# Nanobody variants against a bacterial antibiotic biosynthesis monooxygenase

The target is a bacterial antibiotic biosynthesis monooxygenase.

Target sequence: MPEPLLTVVAELNAAPGKESELRDALLALIAPTRVEDGCVQYDLHESTDTPGQFVFYENWTSRDHLDRHLASPHLEAVKPRFGELLAAPPRILTYTRIG

Starting nanobody, numbered sequentially along the chain: QVQLVETGGGLVQPGGSLRLSCTASGFTVSDVFMRWVRQAPGKGLEWLSGITGRDGYTTYADSVKGRFTISRDNAKNTLYLQMNSLQPDDTAVYFCAADDPFPGGRYILSLFGAYWGQGTQVTVSS

Predicted complex (target, then binder):
């Protein structure tokens, strides 16, 4: 029985005046993430109502693959910049599809 | 209570080796993602290496790949960093850090970890 995909919704919101810098930093994560083992989907979205509010919508083949992604050099390299770019810590929730 | 204690720092000549240890209490080292991070004098934090909890997958920053090796001994609940070919630019305080061991993953995006050790000084000098 194949394991269900692990869905991730990660919210990241720019500090005032940092919207463009945050957008560029988040876009740079897409290509290296999409070639990782187990990455089924990794899509960045910006709020239609509030510029600078972003969501990654992600699907991974397993929790182990998500864990490896969170350990990746490309993600670790960007984390020091989040203190100045984000208005608040990222909010990350995981889900299993049921429909 | 979660606690991390680093040991093994010291003074070493260029080209030398050191092995750092990070002993954990309050959680099992194989349950969470753990990292080694350093801070050189007057500089920001630099991530060096990580090891995932369940499957033990290791990652390295380019600056240390090939010279440093992360490992763990689950029986001793201890994380290690073997550092070879040390150079003066490796002089720093070295920290181990762990993600929040509670389920849900919400806390995993703290900068390099929710819990940190006190650090151990490594000095590379003749």
């Amino acid at each position: 029985m194949p394991e269900p995909l692990l869905t991730v919704v990660a919210e990241l919101n720019a500090a005032p005046g940092k919207e463009s810098e945050l957008r560029d930093a988040l876009l740079a994560l897409i290509a290296p993430t999409r070639v990782e083992d187990g990455c089924v989907q990794y899509d960045l979205h910006e709020s239609t109502d509030t510029p600078g509010q972003f969501v990654f919508y992600e699907n991974w083949t397993s929790r182990d693959h998500l864990d490896r992604h969170l350990a990746s050099p490309h993600l670790e390299a960007v984390k020091p910049r989040f203190g100045e770019l984000l208005a608040a810590p990222p909010r990350i929730l995981t889900y299993t599809r049921i429909g | 209570q979660v606690q991390l204690v680093e040991t093994g720092g010291g003074l070493v000549q260029p080209g030398g080796s050191l092995r750092l240890s990070c002993t954990a209490s309050g959680f099992t080292v194989s349950d969470v993602f753990m990292r080694w991070v350093r801070q050189a004098p007057g500089k920001g934090l630099e991530w060096l290496s990580g090891i995932t909890g369940r499957d033990g997958y290791t990652t390295y920053a380019d600056s240390v790949k090939g010279r440093f090796t992360i490992s763990r001994d689950n029986a001793k609940n201890t994380l290690y960093l073997q550092m070879n070919s040390l150079q003066p630019d490796d002089t720093a305080v070295y920290f181990c850090a762990a993600d929040d061991p509670f389920p849900g993953g919400r806390y995993i995006l703290s900068l390099f970890g929710a819990y940190w050790g006190q650090g151990t000084q490594v000095t590379v000098s003749s």

All structures and outcomes below are predictions from a structural model and have not been verified by experiment.

## T52Y

Tyrosine replaces Thr52 in the binder's CDR2, which rests against target Arg68. The mutation is predicted to be harmful. The variant has no reliable placement on the target, possibly because the ring needs more room than threonine.

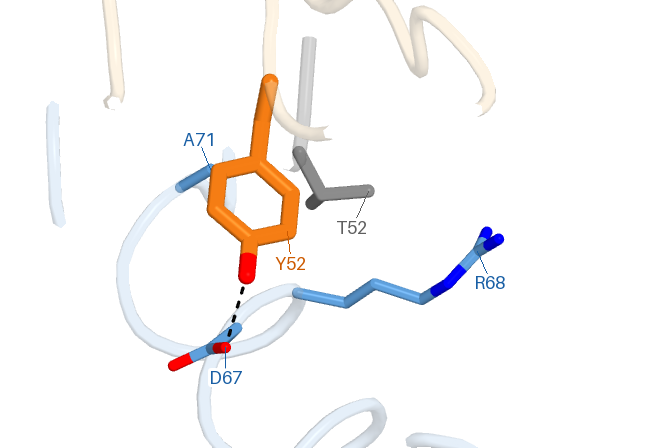
T52Y is shown with the old side chain in gray, the new one in orange, and target Asp67, Arg68 and Ala71 in blue. These views use one predicted model apiece and draw its polar contacts as dashes; the text counts only contacts that most of the models share.

## T52D

Binder Thr52, beside target Arg68, becomes aspartate. This variant is expected to be a weaker binder than the starting design. Its binding geometry is uncertain despite the opposite charge nearby, suggesting that the site suits a small, neutral residue.

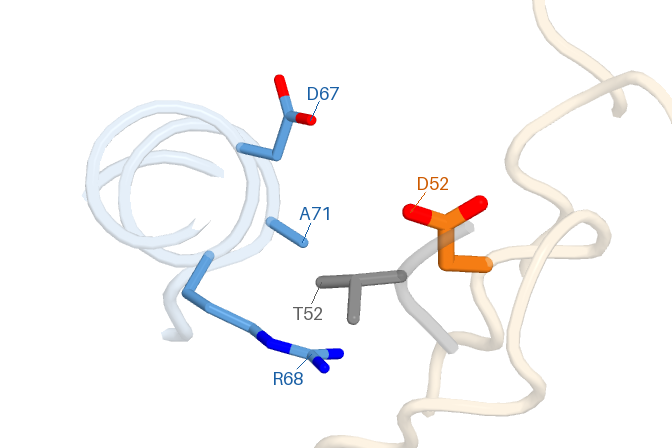
T52D is shown with target Asp67, Arg68 and Ala71.

## T52F

Phenylalanine takes the place of binder Thr52 against target Arg68. The change is predicted to be harmful, and no dependable complex emerges. Rings with and without a hydroxyl both fare poorly, which points to bulk as a likely problem.

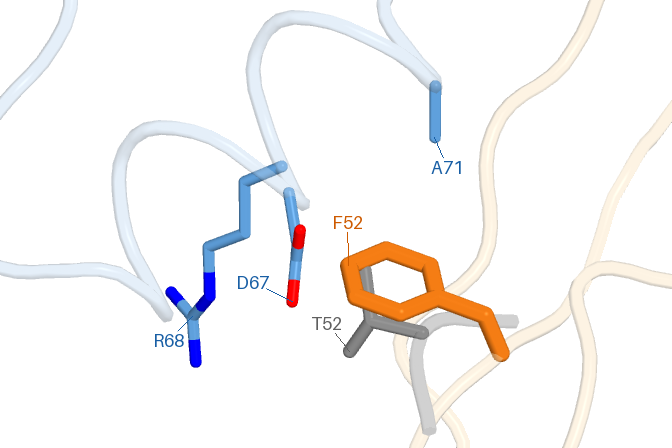
T52F appears beside target Asp67, Arg68 and Ala71.

## Y57F/L111V

Binder Tyr57, which lies against target Arg68, loses its hydroxyl, while CDR3 Leu111, which touches target Lys79 and Pro80, shortens to valine. A weaker binder is expected. The model cannot place it with confidence, and either mutation could be responsible.

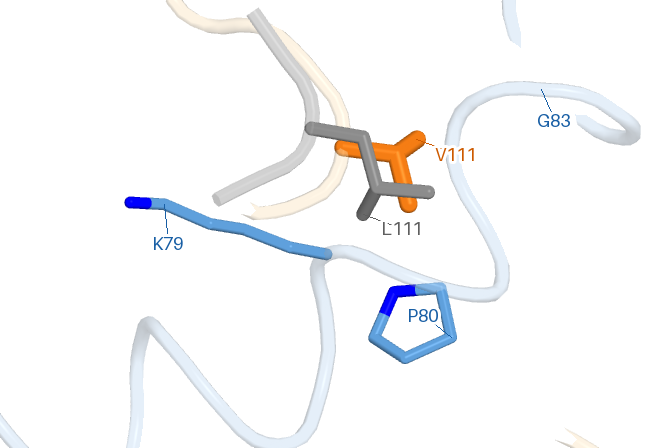
L111V is shown with target Lys79, Pro80 and Gly83.

## D55Y/Y57H

Binder Asp55 forms a salt bridge with target Arg68 while touching the like-charged target Asp64. It becomes tyrosine, and binder Tyr57, also against Arg68, becomes histidine. The pair is predicted to be harmful and leaves the docking unresolved. Losing the salt bridge may cost more than relieving the repulsion gains.

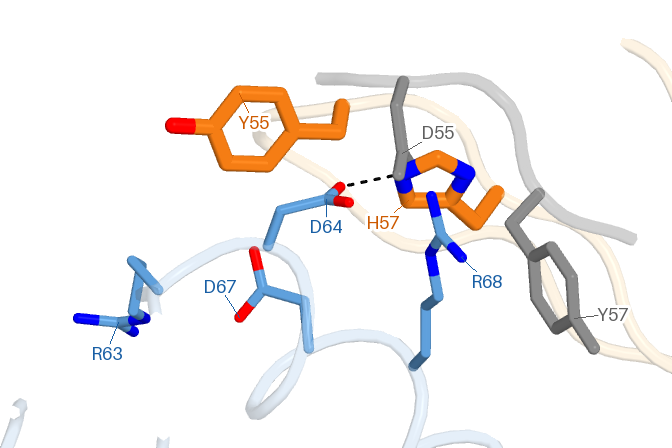
D55Y/Y57H appears with target Arg63, Asp64, Asp67 and Arg68.

## Y57Q

Glutamine replaces the binder's Tyr57 ring against target Arg68. The variant is expected to be a weaker binder, and its position on the target is uncertain. An aromatic face can support an arginine side chain, and flexible glutamine is probably a poor substitute.

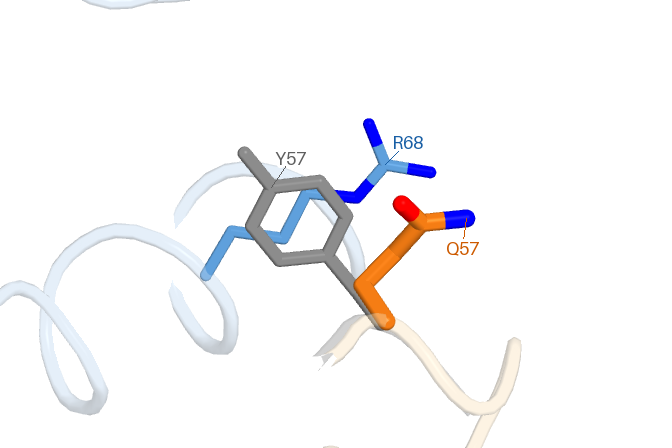
Y57Q is laid onto the earlier design's pose beside target Arg68.

## D55T

Threonine removes the charge of binder Asp55, which contacts target Asp64 and Arg68. This mutation is predicted to be harmful. No trustworthy contacts can be assigned, but the result suggests that the bridge to Arg68 is worth having despite the neighboring acid.

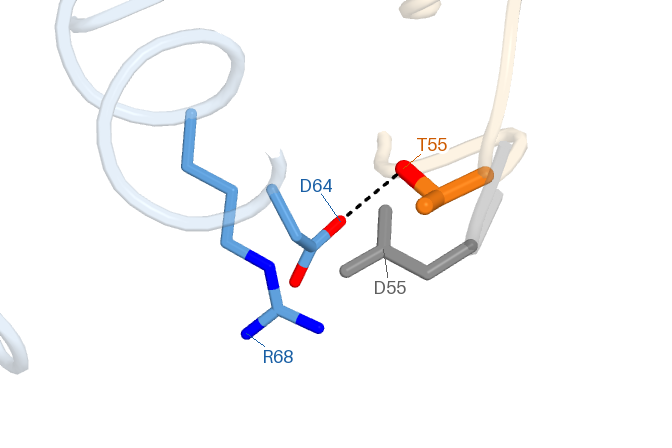
D55T is shown with target Asp64 and Arg68.

## F112I

In CDR3, isoleucine replaces Phe112, which sits against target Glu76, Lys79 and Pro80. The mutation is predicted to be harmless but brings no clear gain and is not kept. Ile112 makes no lasting contact with the target, so the contacts do not explain why the variant holds up.

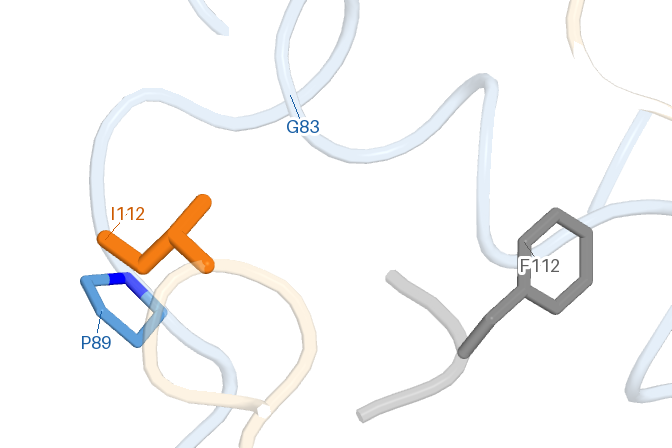
F112I appears with target Gly83 and Pro89, with the old binder laid onto the new pose.

## D55Y/Y57Q

Binder Asp55 and Tyr57, both partners of target Arg68, become tyrosine and glutamine. The expected result is a weaker binder, with no well-defined bound arrangement. Y57Q is unfavorable alone, and adding D55Y does not rescue it.

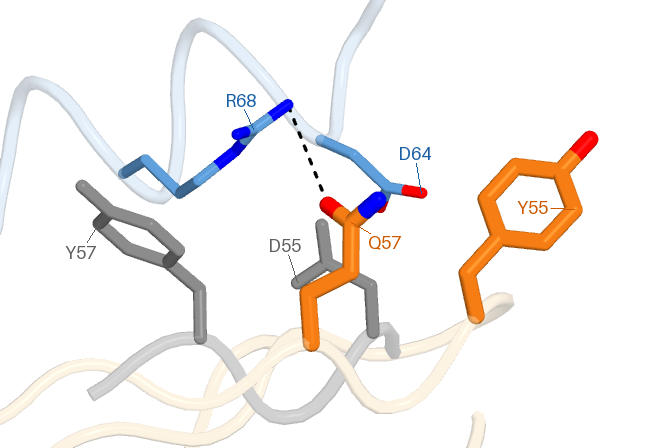
D55Y/Y57Q is shown with target Asp64 and Arg68.

## T52K/R106V

Lysine replaces binder Thr52 beside target Arg68, and valine replaces CDR3 Arg106, which touches target Leu93. Together they are predicted to be harmful, and the complex is poorly determined. A long, positive side chain near Arg68 is a plausible cause, though R106V may contribute.

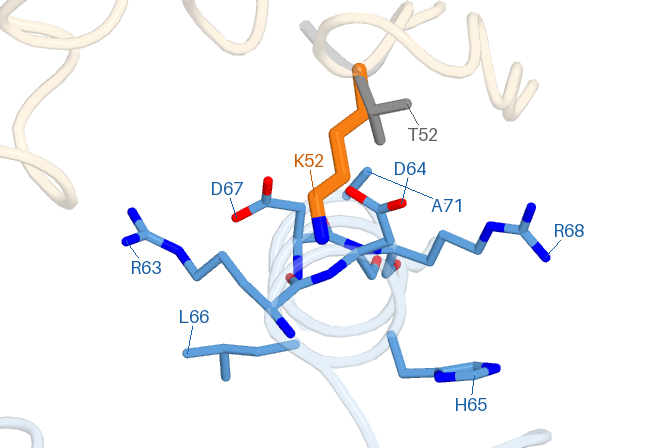
T52K is laid onto the earlier design's pose, with target residues including Asp64, Asp67, Arg68 and Ala71.

## G53P/L111D

CDR2 Gly53, which has no consistent target contact, becomes proline. Binder Leu111, against target Lys79 and Pro80, becomes aspartate. This variant is expected to be a much stronger binder and replaces the starting sequence as the working design.

Pro53 rests on target Asp67, while Asp111 only grazes Lys79. Elsewhere, binder Phe33 and Tyr107 reach target Leu70, and Tyr107 hydrogen-bonds to target Arg63. Proline restricts the backbone and may hold CDR2 in a shape that seats the nanobody better, although the effects of the two mutations are not separated.

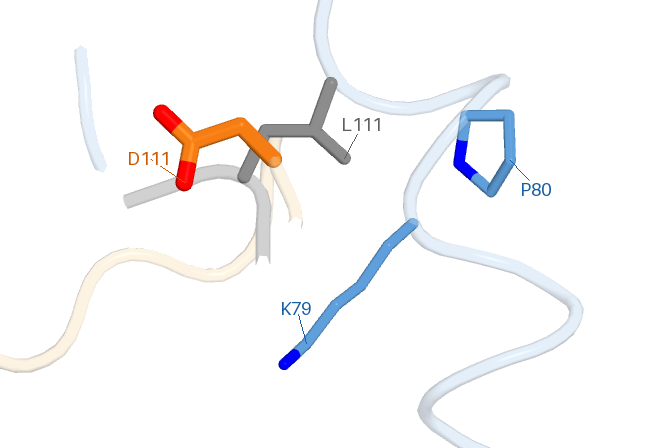
L111D appears with target Lys79 and Pro80.

## F33H

Histidine replaces CDR1 Phe33, which touches target Leu70 and Ala71 in the working design. The mutation is predicted to be helpful and is carried forward. His33 retains only the Ala71 contact, so added packing does not account for the gain. A smaller side chain may fit this spot more easily.

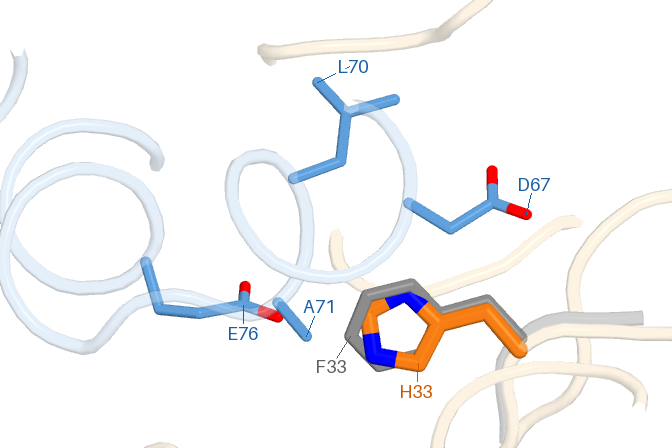
F33H is shown with target Asp67, Leu70, Ala71 and Glu76.

## R35D/L109Y

Binder Arg35, salt-bridged to target Glu76 and close to target Lys79, becomes aspartate. Tyrosine replaces CDR3 Leu109, which nestles among target Leu75, Phe82, Pro90 and Ile92. The combination is predicted to be very harmful.

Asp35 puts a negative charge near Glu76, and Tyr109 meets Lys79 instead of the hydrophobic patch. Binder Tyr107 also loses its hydrogen bond to target Arg63 and its packing against Ile92. Charge repulsion and a poorly fitting ring could both play a part.

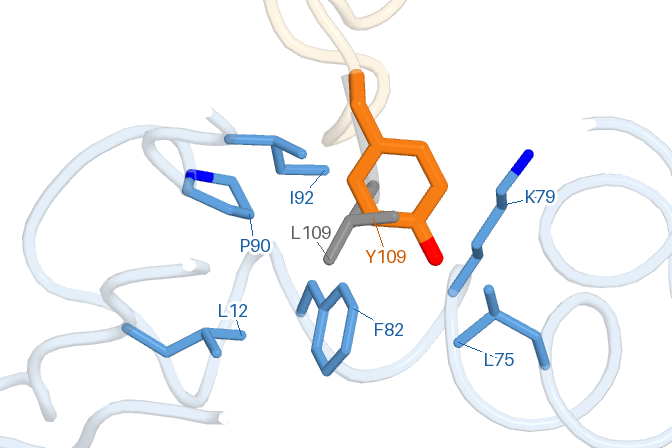
L109Y appears with target Leu12, Leu75, Lys79, Phe82, Pro90 and Ile92.

## H33I/D111L

Binder His33, against target Ala71, becomes isoleucine, and binder Asp111, in marginal contact with target Lys79, returns to leucine. A stronger binder is expected, and this variant becomes the working design.

Ile33 contacts target Asp67, Leu70 and Ala71, while Leu111 again lies against target Lys79 and Pro80. Binder Arg35 gains a hydrogen bond to the Leu70 backbone, binder Arg54 a salt bridge with target Asp64, and binder Tyr107 a backbone-to-backbone hydrogen bond with target Ile92. Closer nonpolar packing probably helps, but neither mutation can be credited alone.

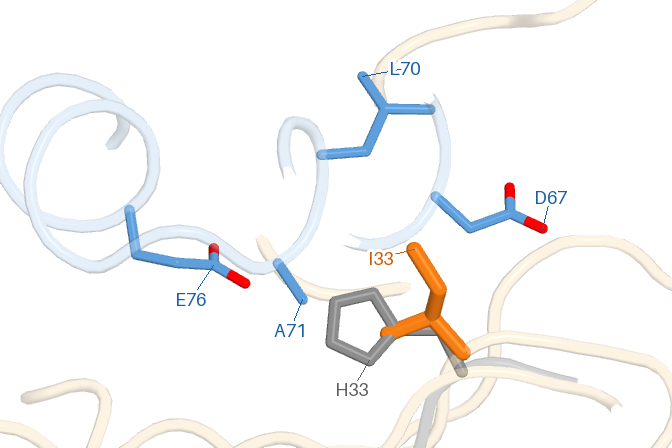
H33I is shown with target Asp67, Leu70, Ala71 and Glu76.

## I108L

Leucine replaces CDR3 Ile108, which only brushes target Pro89 and Pro90. The swap is predicted to be harmless, with no clear benefit, and the working design stays unchanged. Leu108 reaches target Ile92 while binder Tyr107 loses its packing there, so one contact may simply offset the other.

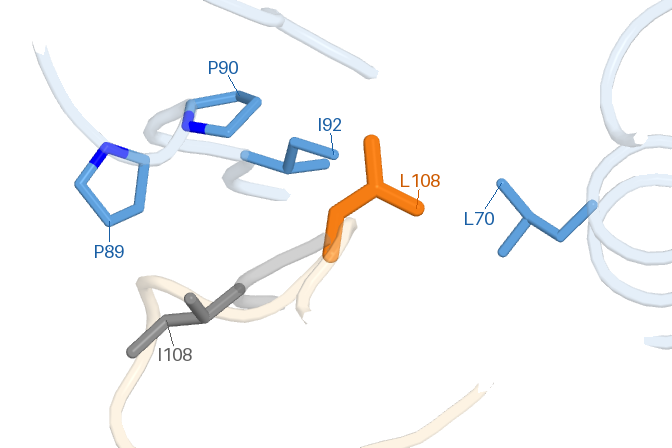
I108L appears with target Leu70, Pro89, Pro90 and Ile92.

## P53N/Y57E

Binder Pro53, against target Asp67, becomes asparagine, and binder Tyr57, against target Arg68, becomes glutamate. The variant is expected to be a much weaker binder.

Asn53 hydrogen-bonds to Asp67, and Glu57 touches Arg68 and forms a salt bridge with it. However, binder Thr52 loses its packing on Asp67, binder Arg54 its salt bridge to that residue, and binder Thr59 its packing on target Ala71. The new polar bonds apparently cannot replace the fit provided by proline, tyrosine or both.

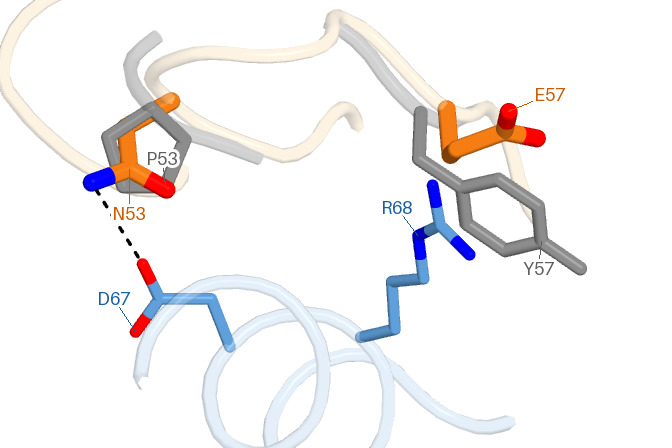
P53N/Y57E is shown with target Asp67 and Arg68.

## Y57D/F112M

Aspartate replaces binder Tyr57 beside target Arg68, and methionine replaces binder Phe112 against target Glu76, Lys79 and Pro80. These mutations are predicted to be very harmful together.

Asp57 keeps contact with Arg68 and adds a salt bridge, while Met112 touches only Pro80. Binder Ile33 and Thr52 lose their packing on target Asp67, and binder Arg35 loses its hydrogen bond to target Leu70. Removal of the Tyr57 ring is a likely contributor, as with Y57Q, though F112M may share the cost.

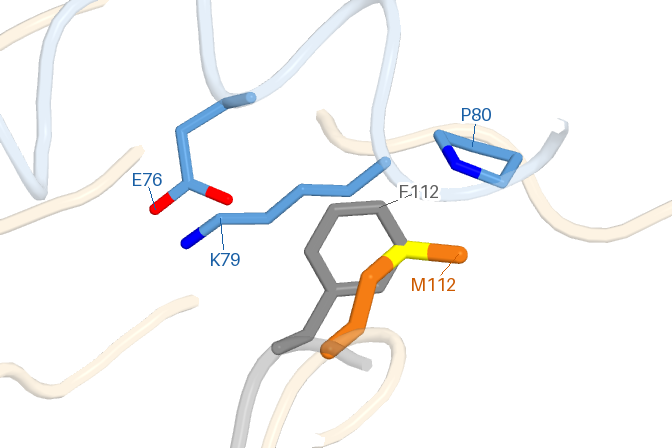
F112M appears with target Glu76, Lys79 and Pro80.

## The final design: F33I/G53P

The best design overall is the working design reached with H33I/D111L. Because Leu111 is restored, it differs from the start only by F33I/G53P. It is expected to be a much stronger binder than the start, and its interface is modelled with confidence.

Final sequence: QVQLVETGGGLVQPGGSLRLSCTASGFTVSDVIMRWVRQAPGKGLEWLSGITPRDGYTTYADSVKGRFTISRDNAKNTLYLQMNSLQPDDTAVYFCAADDPFPGGRYILSLFGAYWGQGTQVTVSS

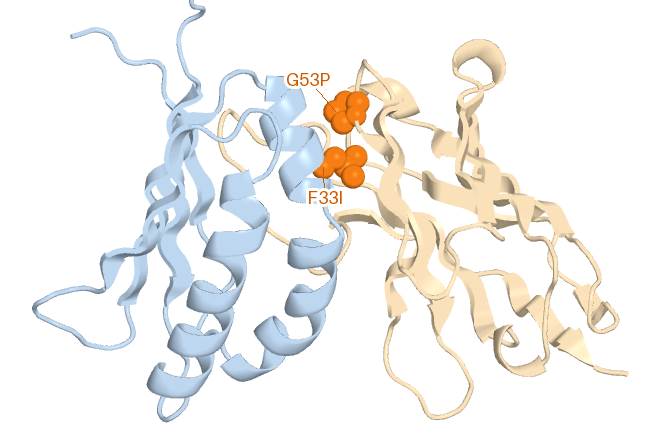
The whole final complex shows the target in pale blue and the binder in pale orange, with the F33I/G53P side chains as orange spheres.

## What this target wants from a binder

Against the target helix spanning Arg63 to Ala71, the predictions favor a compact residue such as isoleucine at binder position 33, small, neutral threonine at 52 and proline at 53. Binder Arg54 pairs with target Asp64 and Asp67, while target Arg68 is best met by aspartate at binder position 55 and tyrosine at 57.

Farther along, the favored design pairs binder Arg35 with target Glu76 and sets binder Trp47 and Thr59 against target Pro73. In CDR3, Tyr107 links target Arg63, Leu70 and Ile92, and leucines at 109 and 111 supply nonpolar packing around target Lys79, Pro80, Pro90 and Ile92. Binder positions 108 and 112 tolerate leucine and isoleucine, respectively.

The predictions disfavor bulky or charged residues at binder position 52, loss of the acid at 55 and loss of the tyrosine at 57, even in variants that gain a salt bridge. They also argue against combining an acid at 35 with tyrosine at 109.